User: The target is a cupin from Planctomycetota: MTISLVEFEPHATVEPHSHPHEQMGILLTGNLTFVIAGESHPVHAGGMWRIPGGVEHSAIAGSEAVQAIDIFHPVRADYQ

The starting antibody Fv, numbered sequentially along each chain, is: VH: QVQLVQSGAEVKKPGSSVKVSCKASGGTFTSLSIHWVRQAPGQGLEWIGRILPKNGGTNYNQKFKGRATITADKSTSTAYMELSSLRSEDTAVYYCARDEDDDNLSLGYWGQGTLVTVSS VL: QIQLTQSPSSLSASVGDRVTITCSASSSIAFVYWYQQKPGKAPKAWIYYANNLQSGVPSRFSGSGSGTDYTLTISSLQPEDFATYYCQQISSSSTTFGGGTKVEIK

Backbone model:
């Protein structure tokens, strides 16, 4: 499991991408909107998200800077 | 209901400056960005810059950096755009616009536009 | 700086036609926004985050795409749909509009 503090400038974006790891997180400050499998999911401070492994997603920060905690749960096929 | 009301049309000489105002009412002023967009006659939309009134943070189209100054006055809920060293190419309708909301950053609210004409 | 290229720049179509407008970004972006503008009026927000219709936008409009290539589609063109359509992107440093696509009656 990887846990990190991430910061976004206002209007920063994450281009569409995917990865095998499940991604979760919690928003500490600001506004962050995810587009997950083509559907938008706005998140406000205190809100959480989950993105299944392999699912395409992108994101945009609102008008204020964002602080969030990002959590990756790597699937290690050799343990499963 | 959110409204953006702009100052009236202006006629300017080349080399001078213009300052257009945009007064917001009926919604939040400080926490959503105010953008300035112009449209020359028969032409497309051209973004000039934006300001977040809460902290005064600005971003500019590089084409206008050095000539455009965007400010906001929180006490009057008014944003301003000043363009200096005017040329005939700056003849356009100047719009202010605000983000729809924090969950939708499209420009959902537009002022009526301010025609700025630059001629000798 | 991200460039947005709209295609075509203009088109003529008949009521009932299916119309597709494209917006290509010079590099990958998260999504685009679409605006409708009629002569003499300010633009109206139309589609946000590539595929979400603004309130009041008819269901014959749809948006799609990701990365560099995005489209706006009108499934059955109506008389009130004759306008110029602009795509837009937002980034931390700037905002960019496409050059516009004018949809005219044939």
């Amino acid at each position: 499991m990887t846990i990190s503090l991430v910061e976004f400038e206002p209007h920063a974006t994450v281009e569409p991408h995917s990865h095998p790891h499940e991604q979760m997180g919690i928003l500490l400050t600001g506004n962050l909107t995810f587009v997950i499998a083509g559907e938008s999911h706005p998140v406000h401070a205190g809100g959480m998200w989950r993105i299944p492994g392999g699912v395409e997603h992108s994101a945009i920060a609102g008008s204020e800077a964002v602080q969030a905690i990002d959590i990756f749960h790597p699937v290690r096929a050799d343990y499963q | 209901q959110v409204q953006l009301v702009q100052s009236g049309a202006e006629v300017k000489k080349p080399g001078s400056s213009v300052k257009v105002s945009c007064k917001a009412s009926g919604g939040t002023f400080t926490s959503l960005s105010i953008h300035w967009v112009r449209q020359a006659p028969g032409q497309g939309l051209e973004w000039i810059g934006r300001i977040l009134p809460k902290n005064g943070g600005t971003n500019y189209n590089q084409k206008f950096k050095g000539r455009a100054t965007i400010t906001a006055d929180k006490s009057t809920s008014t944003a301003y755009m000043e363009l200096s060293s005017l040329r005939s190419e700056d003849t356009a309708v100047y719009y202010c616009a605000r983000d729809e909301d924090d969950d939708n950053l499209s420009l959902g609210y537009w002022g009526q536009g301010t025609l700025v004409t630059v001629s000798s | 700086q991200i460039q947005l290229t709209q295609s075509p720049s203009s088109l003529s179509a008949s009521v009932g036609d299916r119309v597709t407008i494209t917006c290509s970004a010079s590099s990958s972006i998260a999504f685009v926004y679409w605006y409708q503008q009629k002569p003499g009026k300010a633009p109206k927000a139309w589609i946000y985050y590539a595929n979400n219709l603004q309130s009041g936008v008819p269901s014959r409009f749809s948006g799609s795409g990701s990365g560099t290539d995005y489209t706006l589609t009108i499934s059955s063109l109506q008389p009130e749909d004759f306008a110029t359509y602009y795509c837009q992107q937002i980034s931390s440093s700037s905002t960019t509009f496409g050059g516009g696509t004018k949809v005219e009656i044939k």

All structures and binding effects here come from computed models of the complex, not from measurements.

VL Ser28, in CDR-L1, rests against target Glu15. Is S28R expected to increase affinity?

Advisor: No, essentially no change is expected. The arginine adds a salt bridge to target Glu15 and a hydrogen bond to the backbone of target Pro16, but the cost of immobilizing and desolvating it may cancel the gain. The starting design remains the baseline.

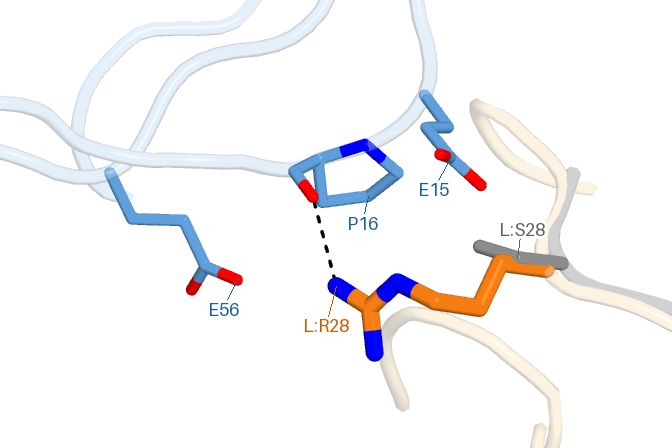
VL S28R, with the old side chain gray, the new one orange, and target Glu15, Pro16 and Glu56 blue. These views use one predicted model apiece and draw its polar contacts as dashes; the description keeps to bonds found in a majority of the models.

User: VH Asp103, in CDR-H3, hydrogen-bonds to target Asn31 and His44 and touches Pro42. Is the binder improved by D103Y?

Advisor: It appears not; predicted binding worsens. Tyrosine lies against the same residues but loses the hydrogen bond to target His44, and the VL Ser28 contact with target Glu15 disappears. A compact carboxylate probably suits this polar patch better.

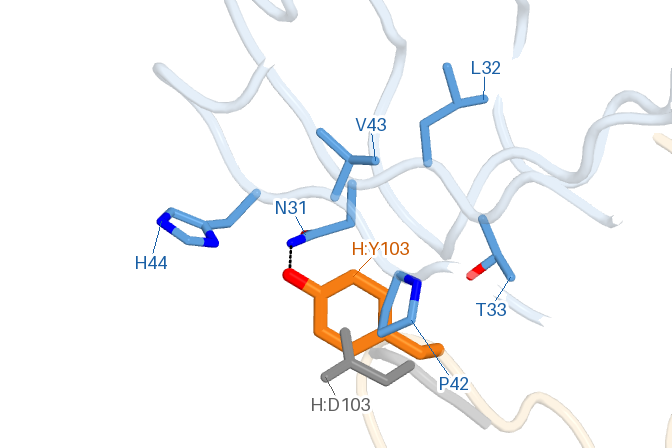
VH D103Y near target Asn31, Pro42 and His44.

User: Back at VL Ser28, beside target Glu15, does S28M give the target a stronger partner than the baseline?

Advisor: No, an equivalent one is predicted. Methionine touches target Glu15 and Pro16, and VL Phe31 picks up target Ser58. As with arginine, extra reach here seems to add little.

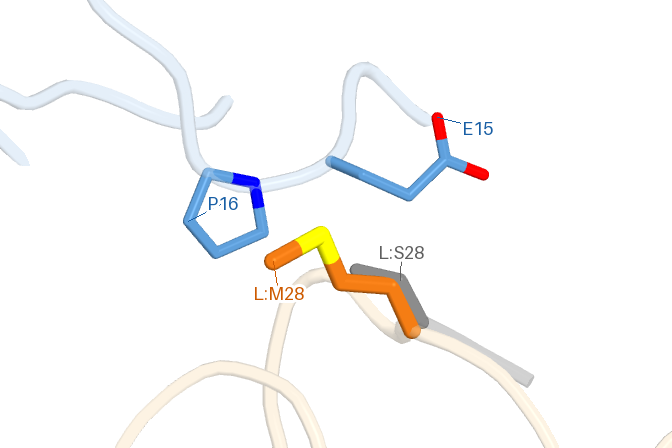
VL S28M near target Glu15 and Pro16.

User: VH Arg50, in CDR-H2, lies against target His11 and hydrogen-bonds to it. Would the R50T mutant bind less well than the baseline?

Advisor: Yes, less well, according to the prediction. Threonine makes no lasting contact, probably because it is too short to reach target His11, and VL Ser28 leaves target Glu15.

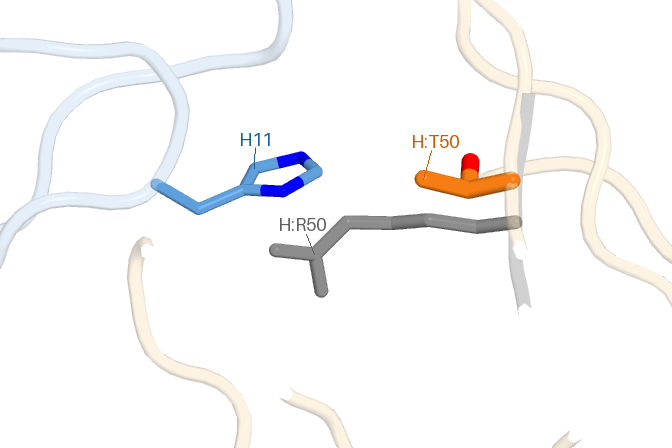
VH R50T near target His11.

User: VH Leu52, also in CDR-H2, sits against target Ser63. Would ordering L52N give me a better binder than I have now?

Advisor: Yes, a better binder is predicted, and it becomes the baseline. Asparagine only grazes target Ser63, but VH Ser31 now hydrogen-bonds to target Ser63 and Glu64 and nestles against the latter. Replacing the greasy leucine may let CDR-H1 settle onto this polar loop.

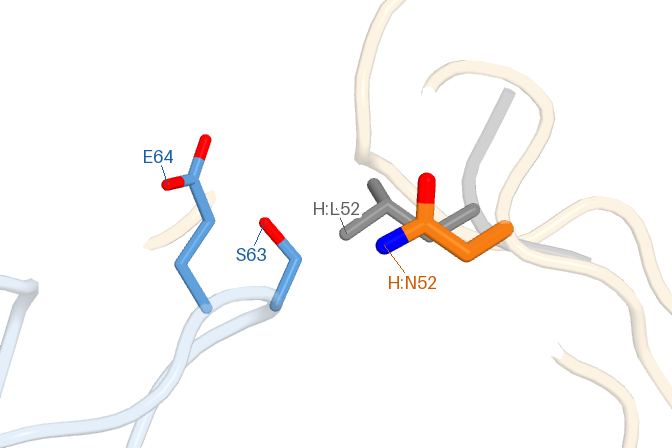
VH L52N near target Ser63 and Glu64.

User: VL Ser92, in CDR-L3, shares a backbone-to-backbone hydrogen bond with target His11 and touches target Ala12. Consider S92F. Does it raise, lower, or preserve binding?

Advisor: It lowers predicted binding. Phenylalanine keeps those contacts and adds target Glu9, but VL Tyr49 loses target Val35 and Ser40. The bulky ring may shift how VL sits.

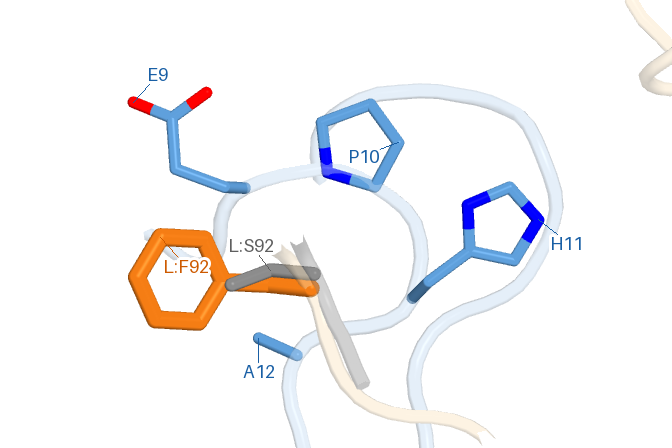
VL S92F near target Glu9, His11 and Ala12.

User: In this baseline, VH Arg50 touches target His11 without the hydrogen bond. Is R50N expected to increase affinity?

Advisor: No, a large decrease is expected. Asparagine finds no stable contact, and VL Ser28, Tyr49 and Ser66 lose target Glu15, Val35 and Glu56, respectively. Arginine's reach may help position the whole Fv.

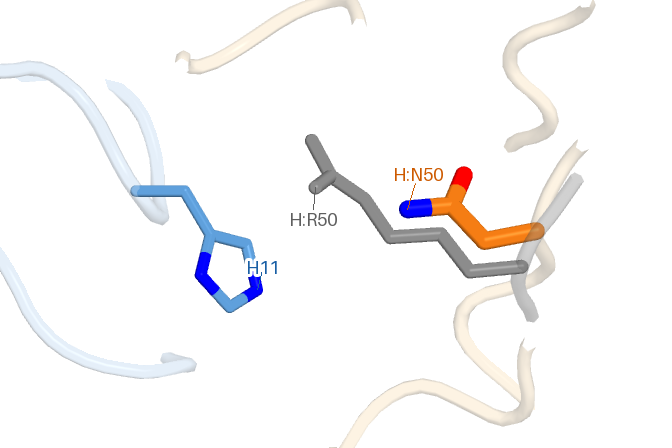
VH R50N near target His11.

User: Is the binder improved by VH R50S, at that same contact with target His11?

Advisor: It appears not; modelled binding worsens sharply. Serine has no firm hold on the target, and VL Ser28 and Tyr49 again lose contacts. Like threonine and asparagine, it is probably too short.

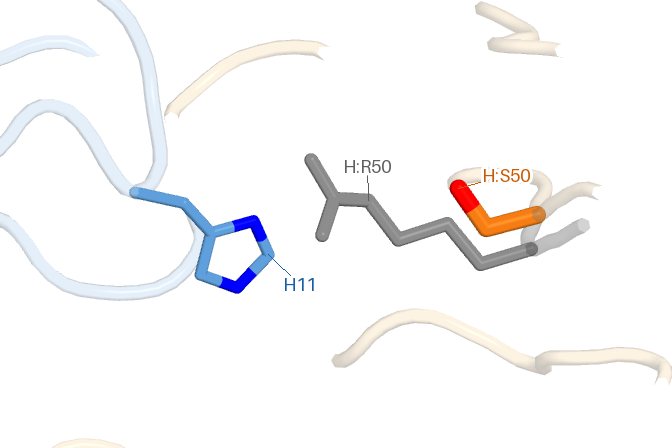
VH R50S near target His11.

User: VL Ala30, in CDR-L1, rests on target Thr13. Does A30L give the target a stronger partner than the baseline?

Advisor: No, a much weaker one is predicted. Leucine touches target Thr13, Glu15, Pro16 and Ser58, but VL Ser28 loses its contact, and the hydrogen bonds to target Ser63 pass from VH Ser31 and Asp102 to VH Asn52 and Asp99. The added bulk may wedge the Fv into a poorer position.

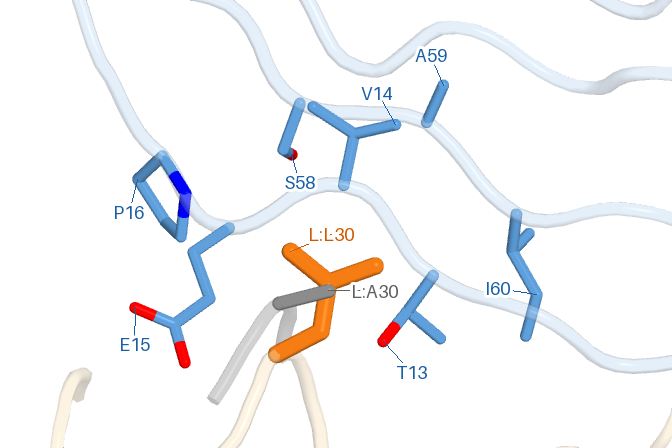
VL A30L near target Thr13, Glu15, Pro16 and Ser58.

User: VL Phe31, next along the loop, covers target Val35, Ala59 and Ile60. Would the F31H mutant bind less well than the baseline?

Advisor: Yes, it is expected to bind less well. Histidine gains a hydrogen bond to target Ser58 but gives up target Ala59, while VH Leu105 loses target Ile60 and VL Tyr49 loses target Val35 and Ser40. This hydrophobic patch likely prefers a nonpolar ring.

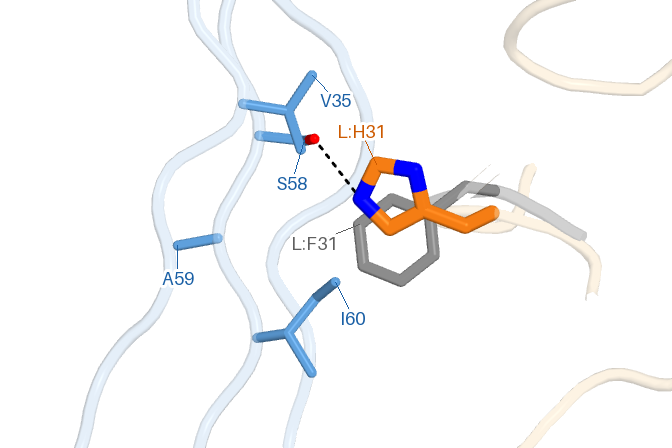
VL F31H near target Val35, Ser58, Ala59 and Ile60.

User: VH R50H puts a ring where arginine meets target His11. Would ordering it give me a better binder?

Advisor: No, a far worse binder is predicted. Histidine still touches target His11, while VH Ser31 loses its hydrogen bond to target Ser63 and VH Asn52 gains one to that residue's backbone. Contact alone seems insufficient, so arginine's length or charge may matter.

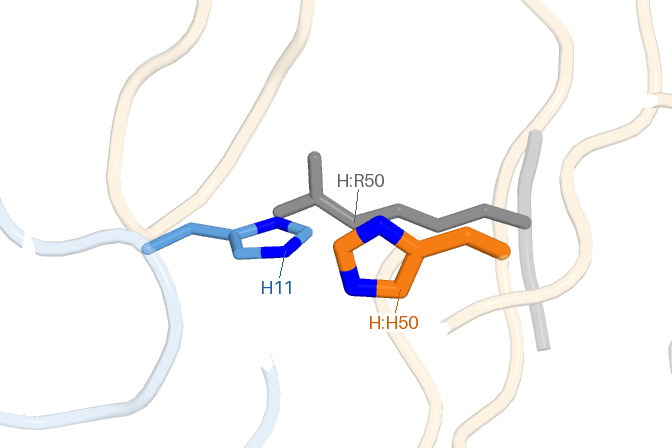
VH R50H near target His11.

User: VL Tyr49, in CDR-L2, lies across target Thr33, Val35, Ser40 and Ile60. Consider Y49V. Does it raise, lower, or preserve binding?

Advisor: It raises predicted binding, so the baseline now carries VL Y49V alongside VH L52N. Valine only brushes target Thr33, Val35 and Ser40, and VL Asn51 loses its hydrogen bond to the backbone of target Gly38. These contacts do not explain the gain, though a smaller side chain may relieve crowding against the strands.

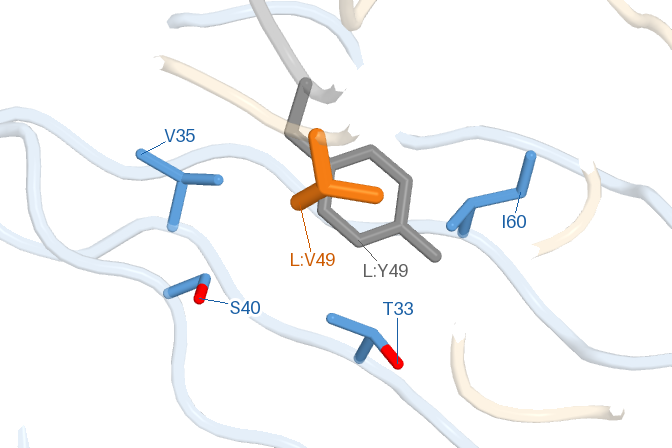
VL Y49V near target Thr33, Val35, Ser40 and Ile60.

User: VH Arg50 still leans on target His11. Is R50H expected to increase affinity on this new baseline?

Advisor: No, a large decrease is again expected. Histidine now hardly reaches target His11, and the VL change apparently does nothing to ease the need for arginine.

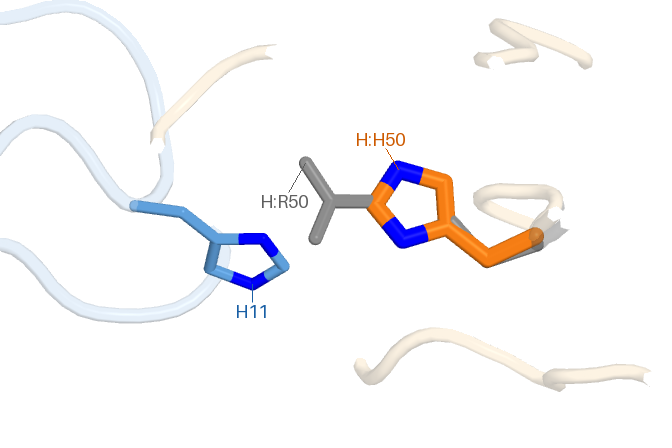
VH R50H near target His11, in the design carrying VL Y49V.

User: Returning to VL Ala30, against target Thr13, is the binder improved by A30S?

Advisor: It appears not; computed binding worsens. Serine trades that contact for a hydrogen bond to the backbone of target Val14, while VL Ser28 and Ser66 lose target Glu15 and Glu56. Together with the leucine mutant, this suggests the site prefers something both small and nonpolar.

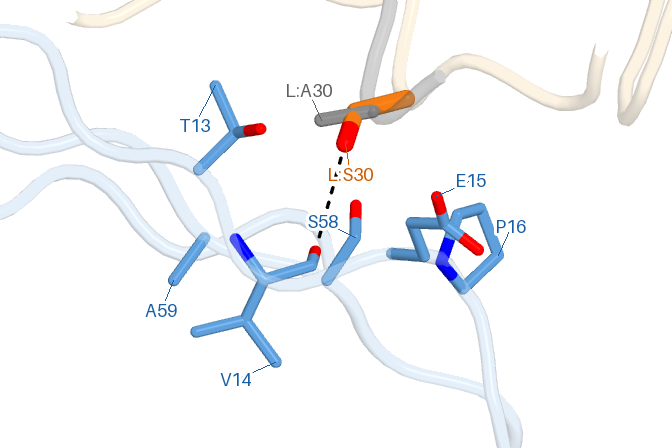
VL A30S near target Thr13, Val14 and Glu15.

User: VH Leu32, in CDR-H1, only skims target Ser63. Does L32Y give the target a stronger partner than the baseline?

Advisor: No, a much weaker one is predicted. Tyrosine makes equally faint contact, but neighboring VH Ser31 loses its hold on target Ser63 and Glu64. Leucine probably supports the loop shape that presents that serine.

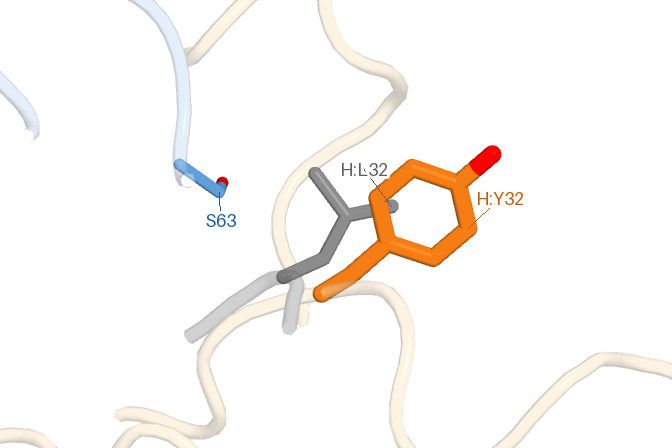
VH L32Y near target Ser63.

User: With VH Arg50 against target His11, would the R50N mutant bind less well than the present baseline?

Advisor: Yes, far less well in the prediction. Asparagine scarcely meets target His11, and VL Ser28 and Ile90 lose target Glu15 and Ile60. This again suggests that arginine steadies the wider interface.

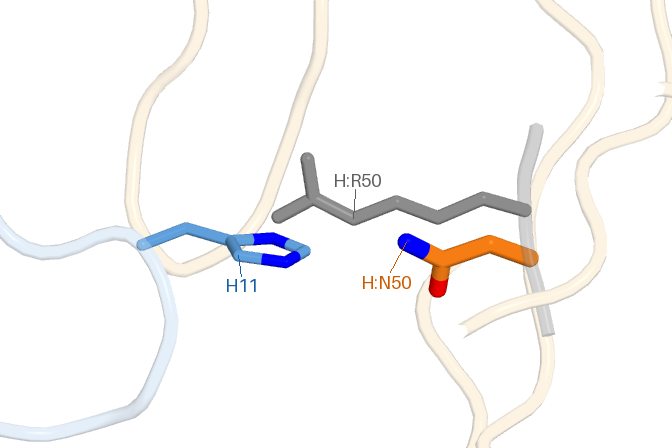
VH R50N near target His11, in the design carrying VL Y49V.

User: VH Leu107, in CDR-H3, has no consistent contact with the target. Would ordering L107I give me a better binder?

Advisor: No, an equivalent binder is predicted, so the baseline stands. Isoleucine also stays off the target. VL Ser28 switches from packing to hydrogen bonding with target Glu15, and VL Ser66 and Ile90 lose target Glu56 and Ile60. A conservative swap away from the contact surface seems to be tolerated.

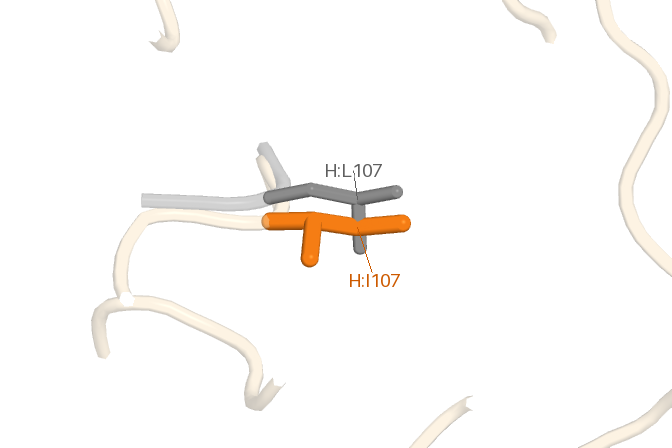
VH L107I, with no target residue close enough to be drawn.

User: Which design comes out best overall?

Advisor: The one carrying VH L52N and VL Y49V. It is predicted to bind better than the starting design, with moderate confidence in the modelled interface.

Its sequence is: VH: QVQLVQSGAEVKKPGSSVKVSCKASGGTFTSLSIHWVRQAPGQGLEWIGRINPKNGGTNYNQKFKGRATITADKSTSTAYMELSSLRSEDTAVYYCARDEDDDNLSLGYWGQGTLVTVSS VL: QIQLTQSPSSLSASVGDRVTITCSASSSIAFVYWYQQKPGKAPKAWIYVANNLQSGVPSRFSGSGSGTDYTLTISSLQPEDFATYYCQQISSSSTTFGGGTKVEIK

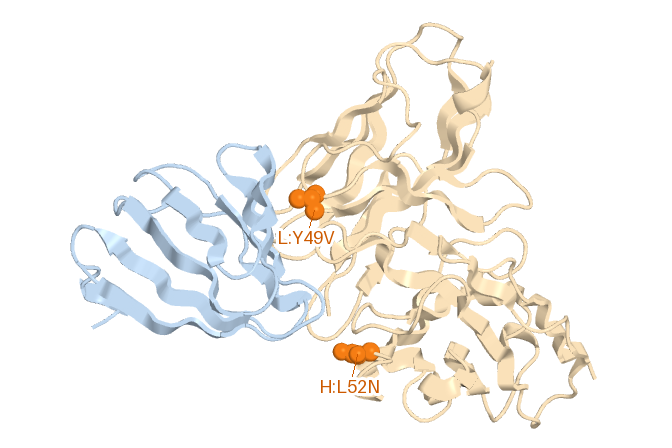
The whole final complex, with the target pale blue, the binder pale orange, and VH Asn52 and VL Val49 as orange spheres.

User: What does this target want from a binder?

Advisor: The predictions favor nonpolar side chains over the target's strands: VL Phe31 on target Val35, Ala59 and Ile60, VL Ile90 and VH Leu105 on target His11 and Ile60, and a small VL Ala30 on target Thr13. Target His11 also takes a backbone hydrogen bond from VL Ser92 and contact from the long, charged VH Arg50, which no tested replacement matches.

On the target's loops, they favor polar partners: VH Asp103 at target His44, VH Ser31 and Asp102 at target Ser63, and VH Lys54 in a salt bridge with target Glu64. They prefer asparagine to leucine at VH 52 and valine to tyrosine at VL 49, although both make less direct contact.

They argue against bulk at VL 30, VL 92, VH 32 and VH 103, and against trading nonpolar packing for a hydrogen bond at VL 30 or VL 31. Longer side chains at VL 28 are tolerated without benefit. Overall, they favor side chains that let both antibody chains sit well together over those that merely add local contacts.